# A nanobody against ribosome-binding factor A

The starting design is a nanobody (VHH) that lies across both helices and strands of ribosome-binding factor A from Gemella. All structures and binding effects described here come from computation, and none from experiment.

Target sequence: MSELRVNRLAEQIKKEITYVLATKVKNHDLGFVTVTEVALTGDYSQAKVFYTVLGGEREKEKTKEAFKKIKGFVKSEVAKKIKIRKFPELIFQYDTTAEYALHIESLIASVSKKENNEE

Starting nanobody: QVQLQESGGGLVQPGGSLRLSCAASGFIFILHIMYWVRQAPEKGLEWVSTITAVTGQTYYADSVKGRFTVSRDNAKNTLYLQMNSLKPEDAAQYYCAKYSSSFEGKLSLYRGQGTQVTVSS

Predicted starting complex, target first:
């Protein structure tokens, strides 16, 4: 699958997961979740879904446990909209980038040096 | 193809104001966290502000808190930075940015060409 098709698929999965979490999930422990990124493995068998949630460590843990319970439902609902032969397995992972909003400078410096050298 | 185009920079006196804009395309804008970063001459990139996807929560570097306001217009795919009470130390090339994480967690930063802000009396 070309890089453009992979990126399009990831954006479509992100859109549909965001919709399902907002409209079809009734688990109160999920909390105020935002999907921040979807990334696929090279063989497209897995999709890592990065997310944030409002609140402290208690809310973060509740959301993590909620994802374990709803994972199959979310995959099933998203797969209905995205018609591909084999839908990837979803892996939900907390996105620490939002926690680093005030301290992102070190991350930006590291990434910027690599991007410049890849010319 | 991610494209980010900054505009609105210029020359302003200390205490003045500028409004920066960033036109975005090639991705679903409302679903992405957006950032403002800046680079002064002979310095590295400095984080300025963050605005989250969907809900629009905002975060600011201490050096600009209370003076700068980030906002987004998701219908126009546009990010804004309102800069008030500008100081000489705010002079820099300003970039809007997004980044992506690979499945393995490797970060890739995307930014535009930037827009220059100059603060002088």
């Amino acid at each position: 699958m070309s890089e453009l098709r992979v990126n399009r698929l990831a954006e479509q999965i992100k859109k549909e997961i965001t919709y399902v979490l907002a409209t079809k999930v009734k688990n109160h422990d999920l909390g105020f979740v935002t999907v921040t990124e979807v990334a696929l493995t090279g063989d497209y068998s897995q999709a890592k879904v990065f997310y944030t949630v409002l609140g402290g460590e208690r809310e973060k843990e509740k959301t993590k446990e909620a994802f374990k319970k709803i994972k199959g439902f979310v995959k099933s609902e998203v797969a209905k909209k995205i018609k591909i032969r084999k839908f990837p397995e979803l892996i939900f992972q907390y996105d620490t980038t939002a926690e680093y909003a005030l301290h992102i400078e070190s991350l930006i410096a590291s990434v910027s040096k690599k991007e410049n050298n890849e010319e | 193809q991610v494209q980010l185009q900054e505009s609105g920079g210029g020359l302003v006196q200390p205490g003045g104001s500028l409004r920066l804009s960033c036109a975005a395309s090639g991705f679903i804008f409302i679903l992405h966290i957006m950032y403002w970063v800046r680079q002064a001459p002979e310095k590295g990139l400095e984080w300025v502000s963050t605005i989250t996807a969907v809900t629009g929560q905002t975060y600011y570097a201490d050096s600009v808190k209370g003076r700068f306001t980030v906002s987004r217009d998701n219908a126009k795919n546009t990010l804004y930075l309102q800069m008030n009470s500008l100081k000489p130390e705010d002079a820099a090339q300003y970039y809007c940015a997004k980044y992506s994480s690979s499945f393995e967690g490797k970060l890739s930063l995307y930014r535009g060409q930037g827009t220059q802000v100059t603060v002088s009396s």

Numbering is sequential along each chain, with no antibody scheme applied. In CDR1, Ile28, Leu31 and His32 meet the target helix bearing Glu11, Lys14 and Lys15. In CDR3, Ser101 and Phe103 rest on the target's sheet around Glu37, Lys48 and Phe50. The target's C-terminal helix runs past nanobody Tyr35, Leu45, Trp47, Tyr99, Leu107 and Leu109.

Each mutant is made from, and compared with, the working design, meaning the best sequence up to that point.

## The helices and the sheet between them

Thr50Leu changes a CDR2 residue that grazes target Ala101. The mutant is a poorer predicted binder and is set aside. It has no reliable modelled position on the target, so its contacts cannot supply a reason.

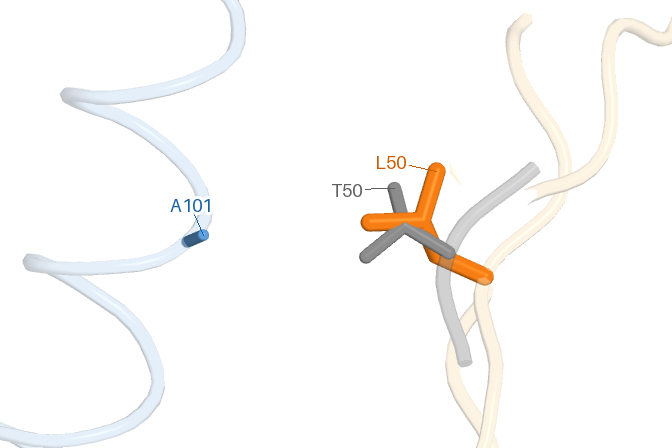
Thr50Leu beside target Ala101, with the old side chain in gray, the new one in orange and the target in blue. Only one of the repeated predictions is pictured each time, with dashes for its possible hydrogen bonds; the discussion ignores those that don't recur across predictions.

In CDR3, Ser101Lys replaces a serine that lies against target Phe50 and hydrogen-bonds through the backbone to Glu37. This is a predicted gain, and Lys101 enters the working design. The lysine stretches along target Glu37 and Phe50, forming a salt bridge with Asp95 and a hydrogen bond to Thr97. It probably suits the site because its hydrocarbon stem can cover the aromatic ring while its charged tip reaches an acid too distant for serine.

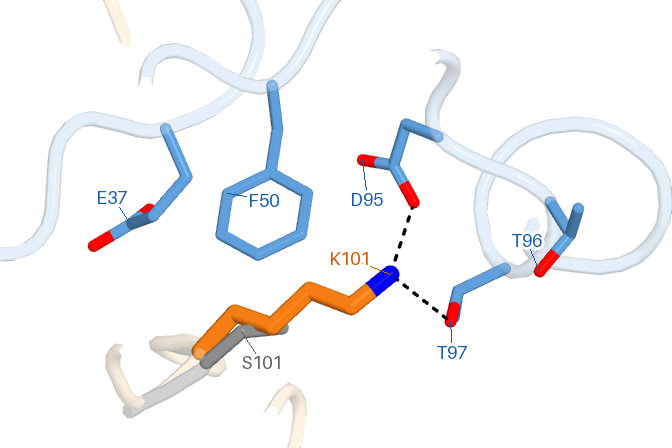
Ser101Lys among target Glu37, Phe50, Asp95 and Thr97.

Phe27His+Leu31Trp alters CDR1, where Phe27 brushes target Glu11 and Leu31 rests on target Lys14 and Lys15, with a backbone hydrogen bond to Lys14. The pair is predicted to be harmful and is dropped. His27 makes no lasting contact, and Trp31 lies against target Lys14, Thr18 and Thr34 without the backbone bond. Nanobody Ser100 gains a hydrogen bond to target Glu37, but Ile28 and His32 lose contacts with target Glu11. The bulky indole may displace the loop, although neither mutation is tested alone.

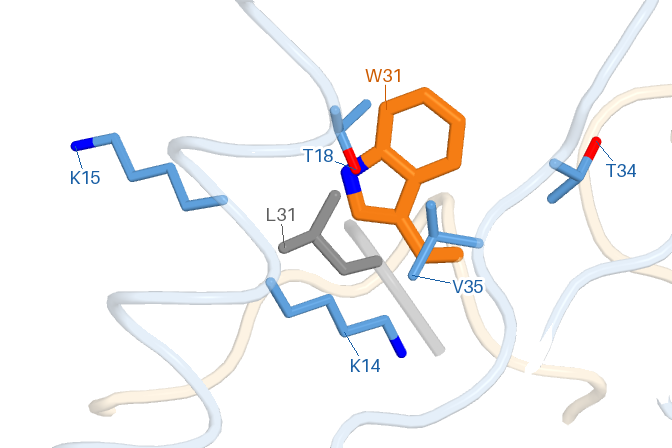
Leu31Trp with target Lys14, Lys15, Thr18 and Thr34.

Ile28Lys+Tyr35Met involves both helices. Ile28 touches target Glu11 and Lys15 and makes a backbone hydrogen bond to Glu11, while Tyr35 leans on target Ile104. The result is a large predicted loss, and neither mutation is kept. No dependable complex emerges. Repulsion between the new lysine and target Lys15 is plausible, but so is a cost from removing the tyrosine ring.

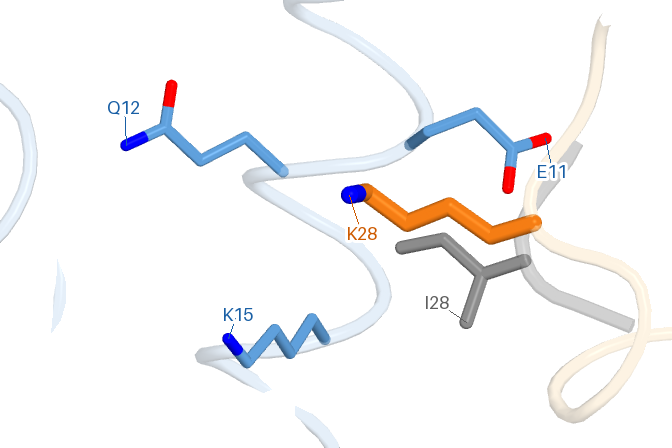
Ile28Lys near target Glu11, Gln12 and Lys15.

Leu107Ala shortens a CDR3 side chain that contacts target Thr97 and the target's own Leu107. The mutation is predicted to be harmless, but brings no advantage and is not adopted. Alanine only skims those residues, while nanobody Tyr99 gains a hydrogen bond to target Asp95 and Lys101 a backbone bond to target Glu37. Either the leucine's bulk matters little or these bonds make up for it.

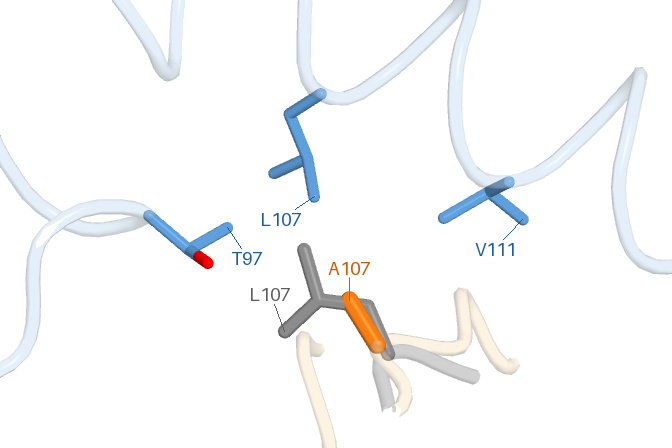
Nanobody Leu107Ala opposite target Thr97, Leu107 and Val111.

Tyr35Leu+Lys101Phe exchanges the tyrosine on target Ile104 and the lysine that bonds to target Asp95 and Thr97. This mutant is a far poorer predicted binder and goes no further. Leu35 still reaches target Ile104, and Phe101 covers target Glu37, Phe50, Asp95 and Thr97, with a backbone bond to Glu37. The salt bridge and the bond to Thr97 are gone, however. Covering an acid with a nonpolar ring is a likely cost, though the change at 35 may share the blame.

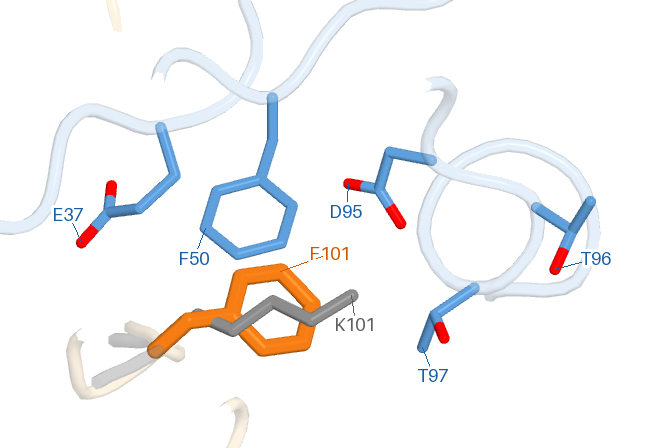
Lys101Phe with target Glu37, Phe50, Asp95 and Thr97.

In Thr50Tyr+Phe103Arg, the threonine near target Ala101 changes along with a CDR3 phenylalanine that nestles among target Ala39, Leu40, Thr41, Gln46 and Lys48, making a backbone bond to the last. A large predicted loss rules the pair out, and the nanobody cannot be placed with confidence. Arginine may fit the ring's niche badly and repel target Lys48, or the tyrosine may crowd the helix.

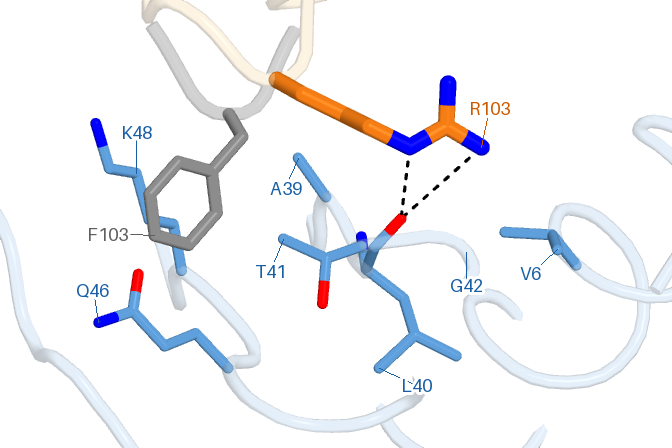
Phe103Arg amid target Ala39, Leu40, Thr41, Gln46 and Lys48.

## CDR1 and the CDR2 rim

Phe29Ile+Val54Asn changes residues in CDR1 and CDR2 that have no persistent contact with the target. Together they are predicted to be helpful, and both join the working design. Ile29 still makes no steady contact, Asn54 lightly meets target Thr18, Thr34 and Val35, and nanobody His32 gains a hydrogen bond to target Lys14. The benefit may come from a better-seated CDR1 or from a more polar rim beside the threonines; the pair does not separate these possibilities.

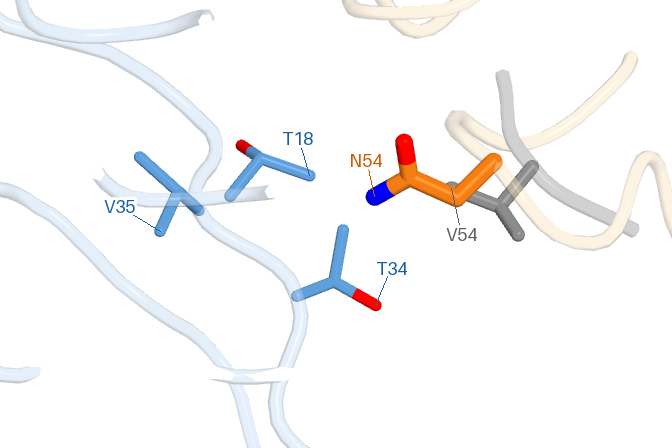
Val54Asn beside target Thr18, Thr34 and Val35.

Tyr35Trp enlarges a ring that now sits against target Ala101 and Ile104. Predicted binding is about the same, so tyrosine stays. The tryptophan retains those contacts, reaches target Leu107 and hydrogen-bonds to the backbone of Ala101. There seems to be room for a larger aromatic group, but no reward for filling it.

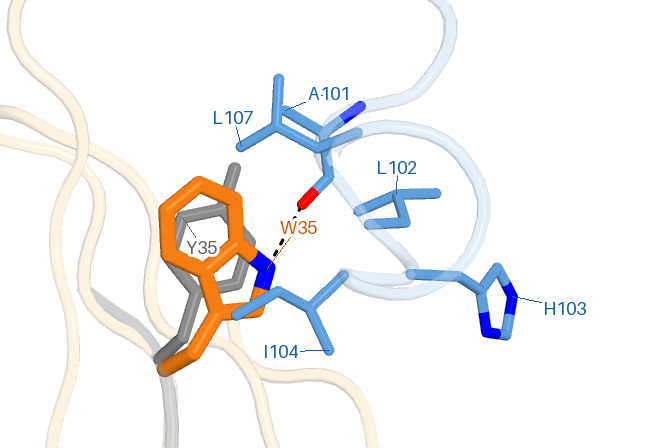
Tyr35Trp against target Ala101, Ile104 and Leu107.

Ala53Pro replaces a CDR2 alanine in glancing contact with target Thr34. The mutant is a better predicted binder and becomes the working design. Proline settles onto Thr34, and elsewhere framework Arg111 gains a salt bridge with target Glu115. Because its ring restricts the backbone, proline may hold the loop in a suitable shape while adding a compact contact.

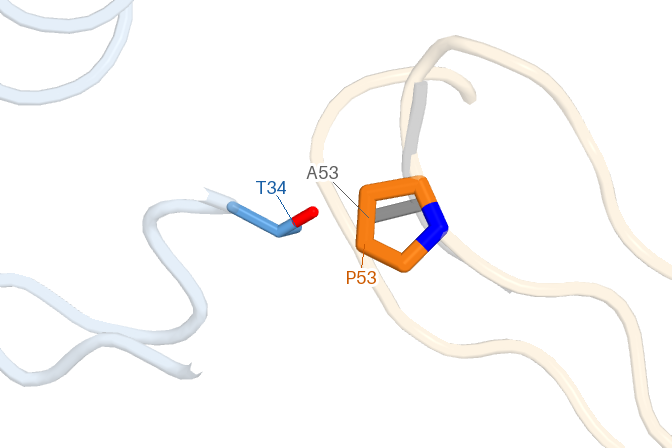
Ala53Pro next to target Thr34.

His32Trp substitutes for a histidine that rests on target Glu11 and hydrogen-bonds to both Glu11 and Lys14. The change is predicted to be neutral and is not carried forward. Tryptophan keeps the bond to Glu11 and lies against target Glu11, Lys14 and Glu37, but does not bond to Lys14. Nanobody Val37 also meets target Ile108, and Lys101 gains a backbone bond to target Glu37. Broader packing may simply offset the lost polar interaction.

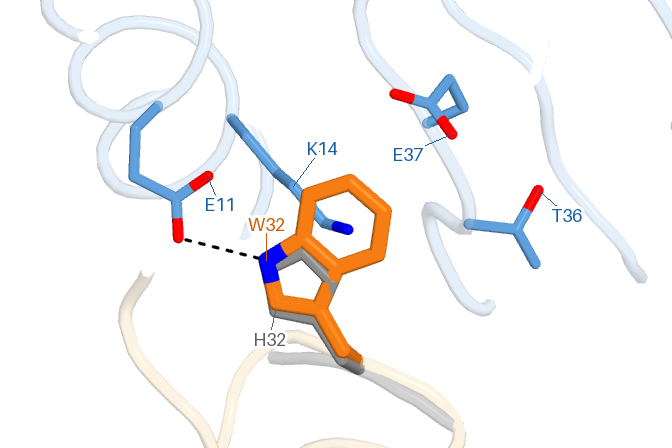
His32Trp with target Glu11, Lys14, Thr36 and Glu37.

## CDR3 across the sheet and helix

Gly105Glu+Leu107Pro alters a glycine with no steady partner and the leucine that touches target Thr97 and Leu107. The outcome is a predicted gain, and both mutations are retained. Nanobody Glu105 forms a salt bridge with target Lys48 and lies against Phe50 and Gln93, while Pro107 preserves the leucine's contacts. Nanobody Ile33, Trp47 and Tyr99 gain packing against target Thr36, Ile108 and Asp95, respectively. In exchange, Tyr35 leaves target Ala101, and Trp47 loses its hold on the target's Leu102 backbone and Glu105. The new charge pair is an attractive explanation, but stiffening of the loop by proline could also contribute.

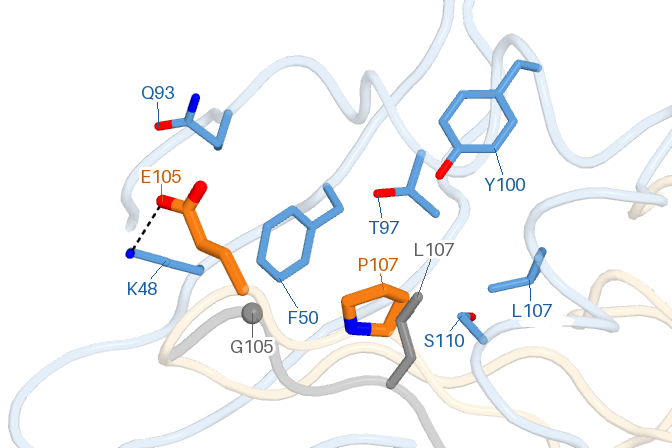
Gly105Glu+Leu107Pro with target Lys48, Phe50, Gln93, Thr97 and Leu107.

His32Gln+Tyr99Met changes the histidine bonded to target Glu11 and Lys14, together with a CDR3 tyrosine that hydrogen-bonds to target Asp95 and contacts Asp95, Thr97, Ala98 and Leu107. The combination is predicted to be very harmful and is discarded. Its placement on the target is uncertain. Disturbing polar contacts at separate sites may be responsible, but the share of each is unknown.

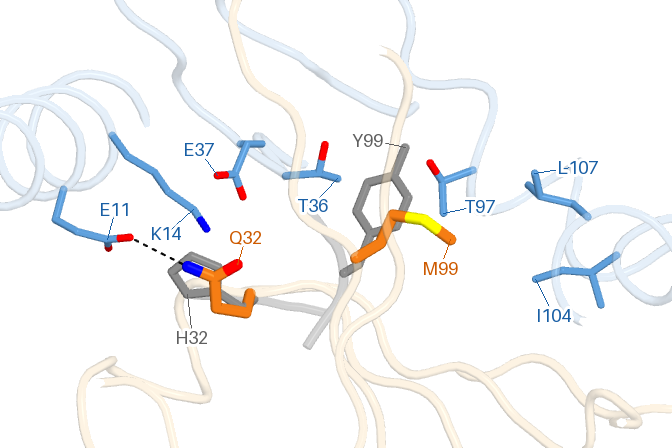
His32Gln+Tyr99Met with target Glu11, Lys14, Thr97 and Leu107.

## Along CDR2

Asn54Tyr puts an aromatic ring where asparagine just reaches target Thr18. There is no clear predicted gain or loss, and Asn54 remains. The tyrosine sits more fully on Thr18, but nanobody His32 loses packing against target Lys14, and Arg111 parts from target Glu115. These changes may cancel.

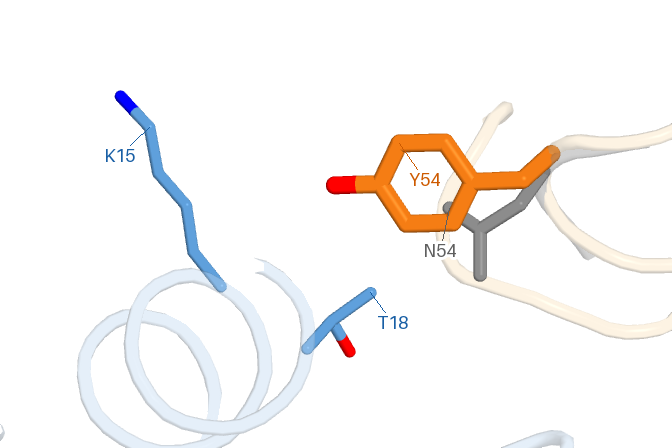
Asn54Tyr near target Lys15 and Thr18.

Next door, Pro53Arg replaces the proline resting on target Thr34. The mutant is a much poorer predicted binder, so proline is kept. No trustworthy bound arrangement is found. Since alanine and proline both fit here, the site probably lacks room for a long, charged side chain, and the loop may also miss the proline's rigidity.

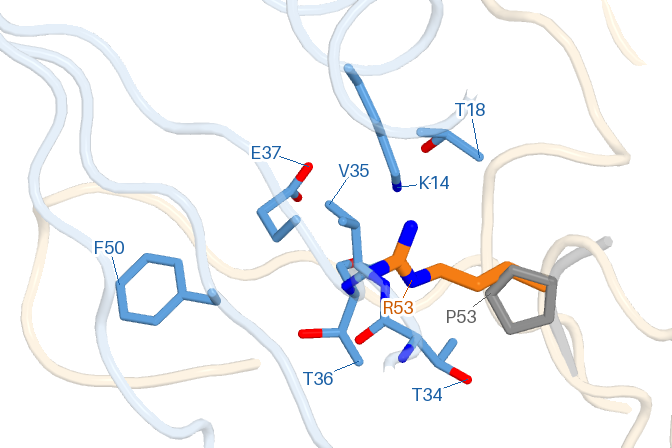
Pro53Arg laid onto the earlier design's pose, with target Lys14, Thr18, Thr34 and Glu37.

Thr50Leu+Thr55Met changes threonines that make no sustained target contact in the working design. The pair is predicted to be harmless, though without benefit, and is left out. Met55 finds no steady partner, while Leu50 and nanobody Ile33 and Thr52 all meet target Tyr100. Thr50Leu alone is a predicted loss in the starting design, so its effect appears to depend on context, whether Met55 or the mutations adopted in between.

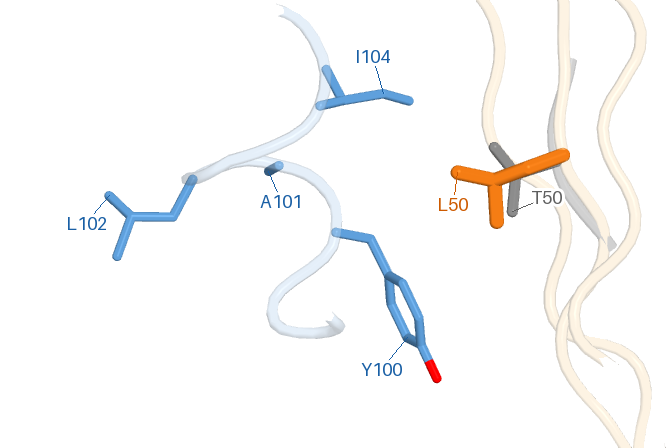
Thr50Leu with target Tyr100, Ala101, Leu102 and Ile104.

## Around target Asp95

Tyr99Ile exchanges the tyrosine that bonds to target Asp95 and spans Thr97, Ala98 and Leu107 for a branched aliphatic residue. This is a predicted loss, and the tyrosine stays. Isoleucine retains only target Leu107. Nanobody Glu105 gains a hydrogen bond to target Gln93, but Lys101 loses target Glu37 and Trp47 loses target Ile108. The tyrosine's reach and hydroxyl group probably support neighbouring contacts as well as its own.

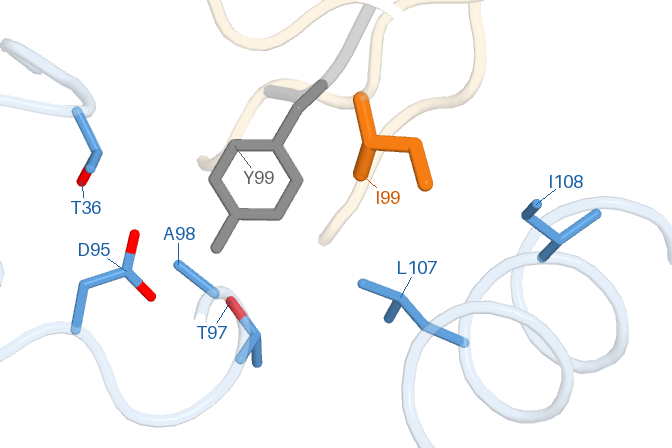
Tyr99Ile among target Asp95, Thr97, Ala98 and Leu107.

Leu31Arg+Tyr99Arg replaces that same tyrosine and the leucine lying on target Lys14 and Lys15. The predicted loss is large, and the working design stands. Arg99 forms a salt bridge with target Asp95, hydrogen-bonds to Thr97 and touches Leu107. Arg31 keeps the backbone bond to target Lys14 but brings its positive charge close to Lys15. Despite some new packing elsewhere, nanobody Ile28 loses its backbone bond to target Glu11, and His32 its packing against Glu11 and Lys14. Repulsion that unseats CDR1 is a reasonable inference, although a cost from Arg99 cannot be excluded.

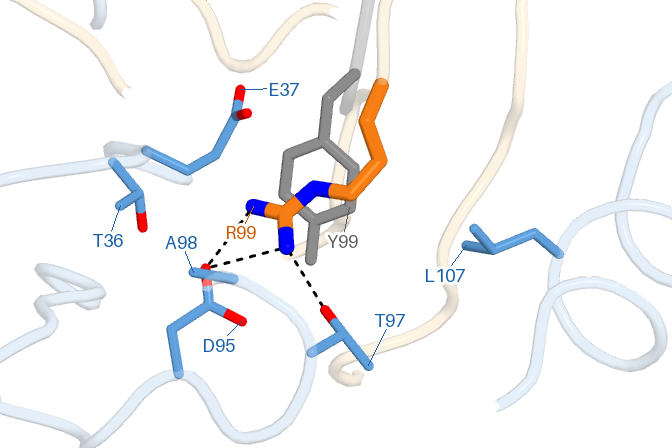
Tyr99Arg with target Glu37, Asp95, Thr97 and Leu107.

## The interface as a whole

The best design of the series carries Phe29Ile+Ala53Pro+Val54Asn+Ser101Lys+Gly105Glu+Leu107Pro. It is a far better predicted binder than the starting design, and its interface is modelled with confidence.

Final nanobody: QVQLQESGGGLVQPGGSLRLSCAASGFIIILHIMYWVRQAPEKGLEWVSTITPNTGQTYYADSVKGRFTVSRDNAKNTLYLQMNSLKPEDAAQYYCAKYSKSFEEKPSLYRGQGTQVTVSS

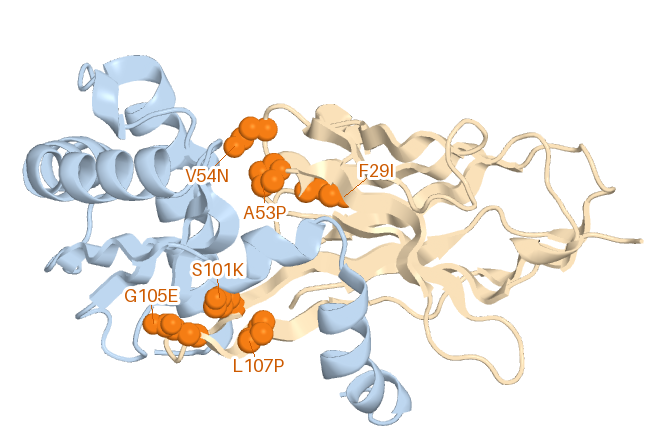
The final complex, with the target in pale blue, the nanobody in pale orange and side chains that differ from the start as orange spheres.

The predictions favor a CDR3 that combines packing with well-placed polar groups. The clearest evidence is for lysine at 101 and tyrosine at 99, both engaging target Asp95 and Thr97. Phenylalanine at 103 and glutamate at 105, beside target Lys48, also appear suitable, as does proline at 107, though their support comes from paired mutations. Position 107 does not seem to need bulk.

In CDR2, the predictions prefer a compact proline at 53, while 54 accepts asparagine or tyrosine. Nanobody Ile28, Leu31 and His32 supply packing and hydrogen bonds to the helix bearing target Glu11 and Lys14. Nanobody Tyr35, Val37, Leu45 and Trp47 offer a largely nonpolar face to target Ile104 and Ile108.

The predictions argue against arginine at 53 and isoleucine at 99. Less certainly, they disfavor tryptophan at 31, a nonpolar ring at 101, and positive charge at 28, 31 or 103, all of which face target lysines. Larger rings at 32, 35 and 54 add local contacts without improving predicted binding, which suggests that this target rewards matched charge and loop shape more than extra bulk.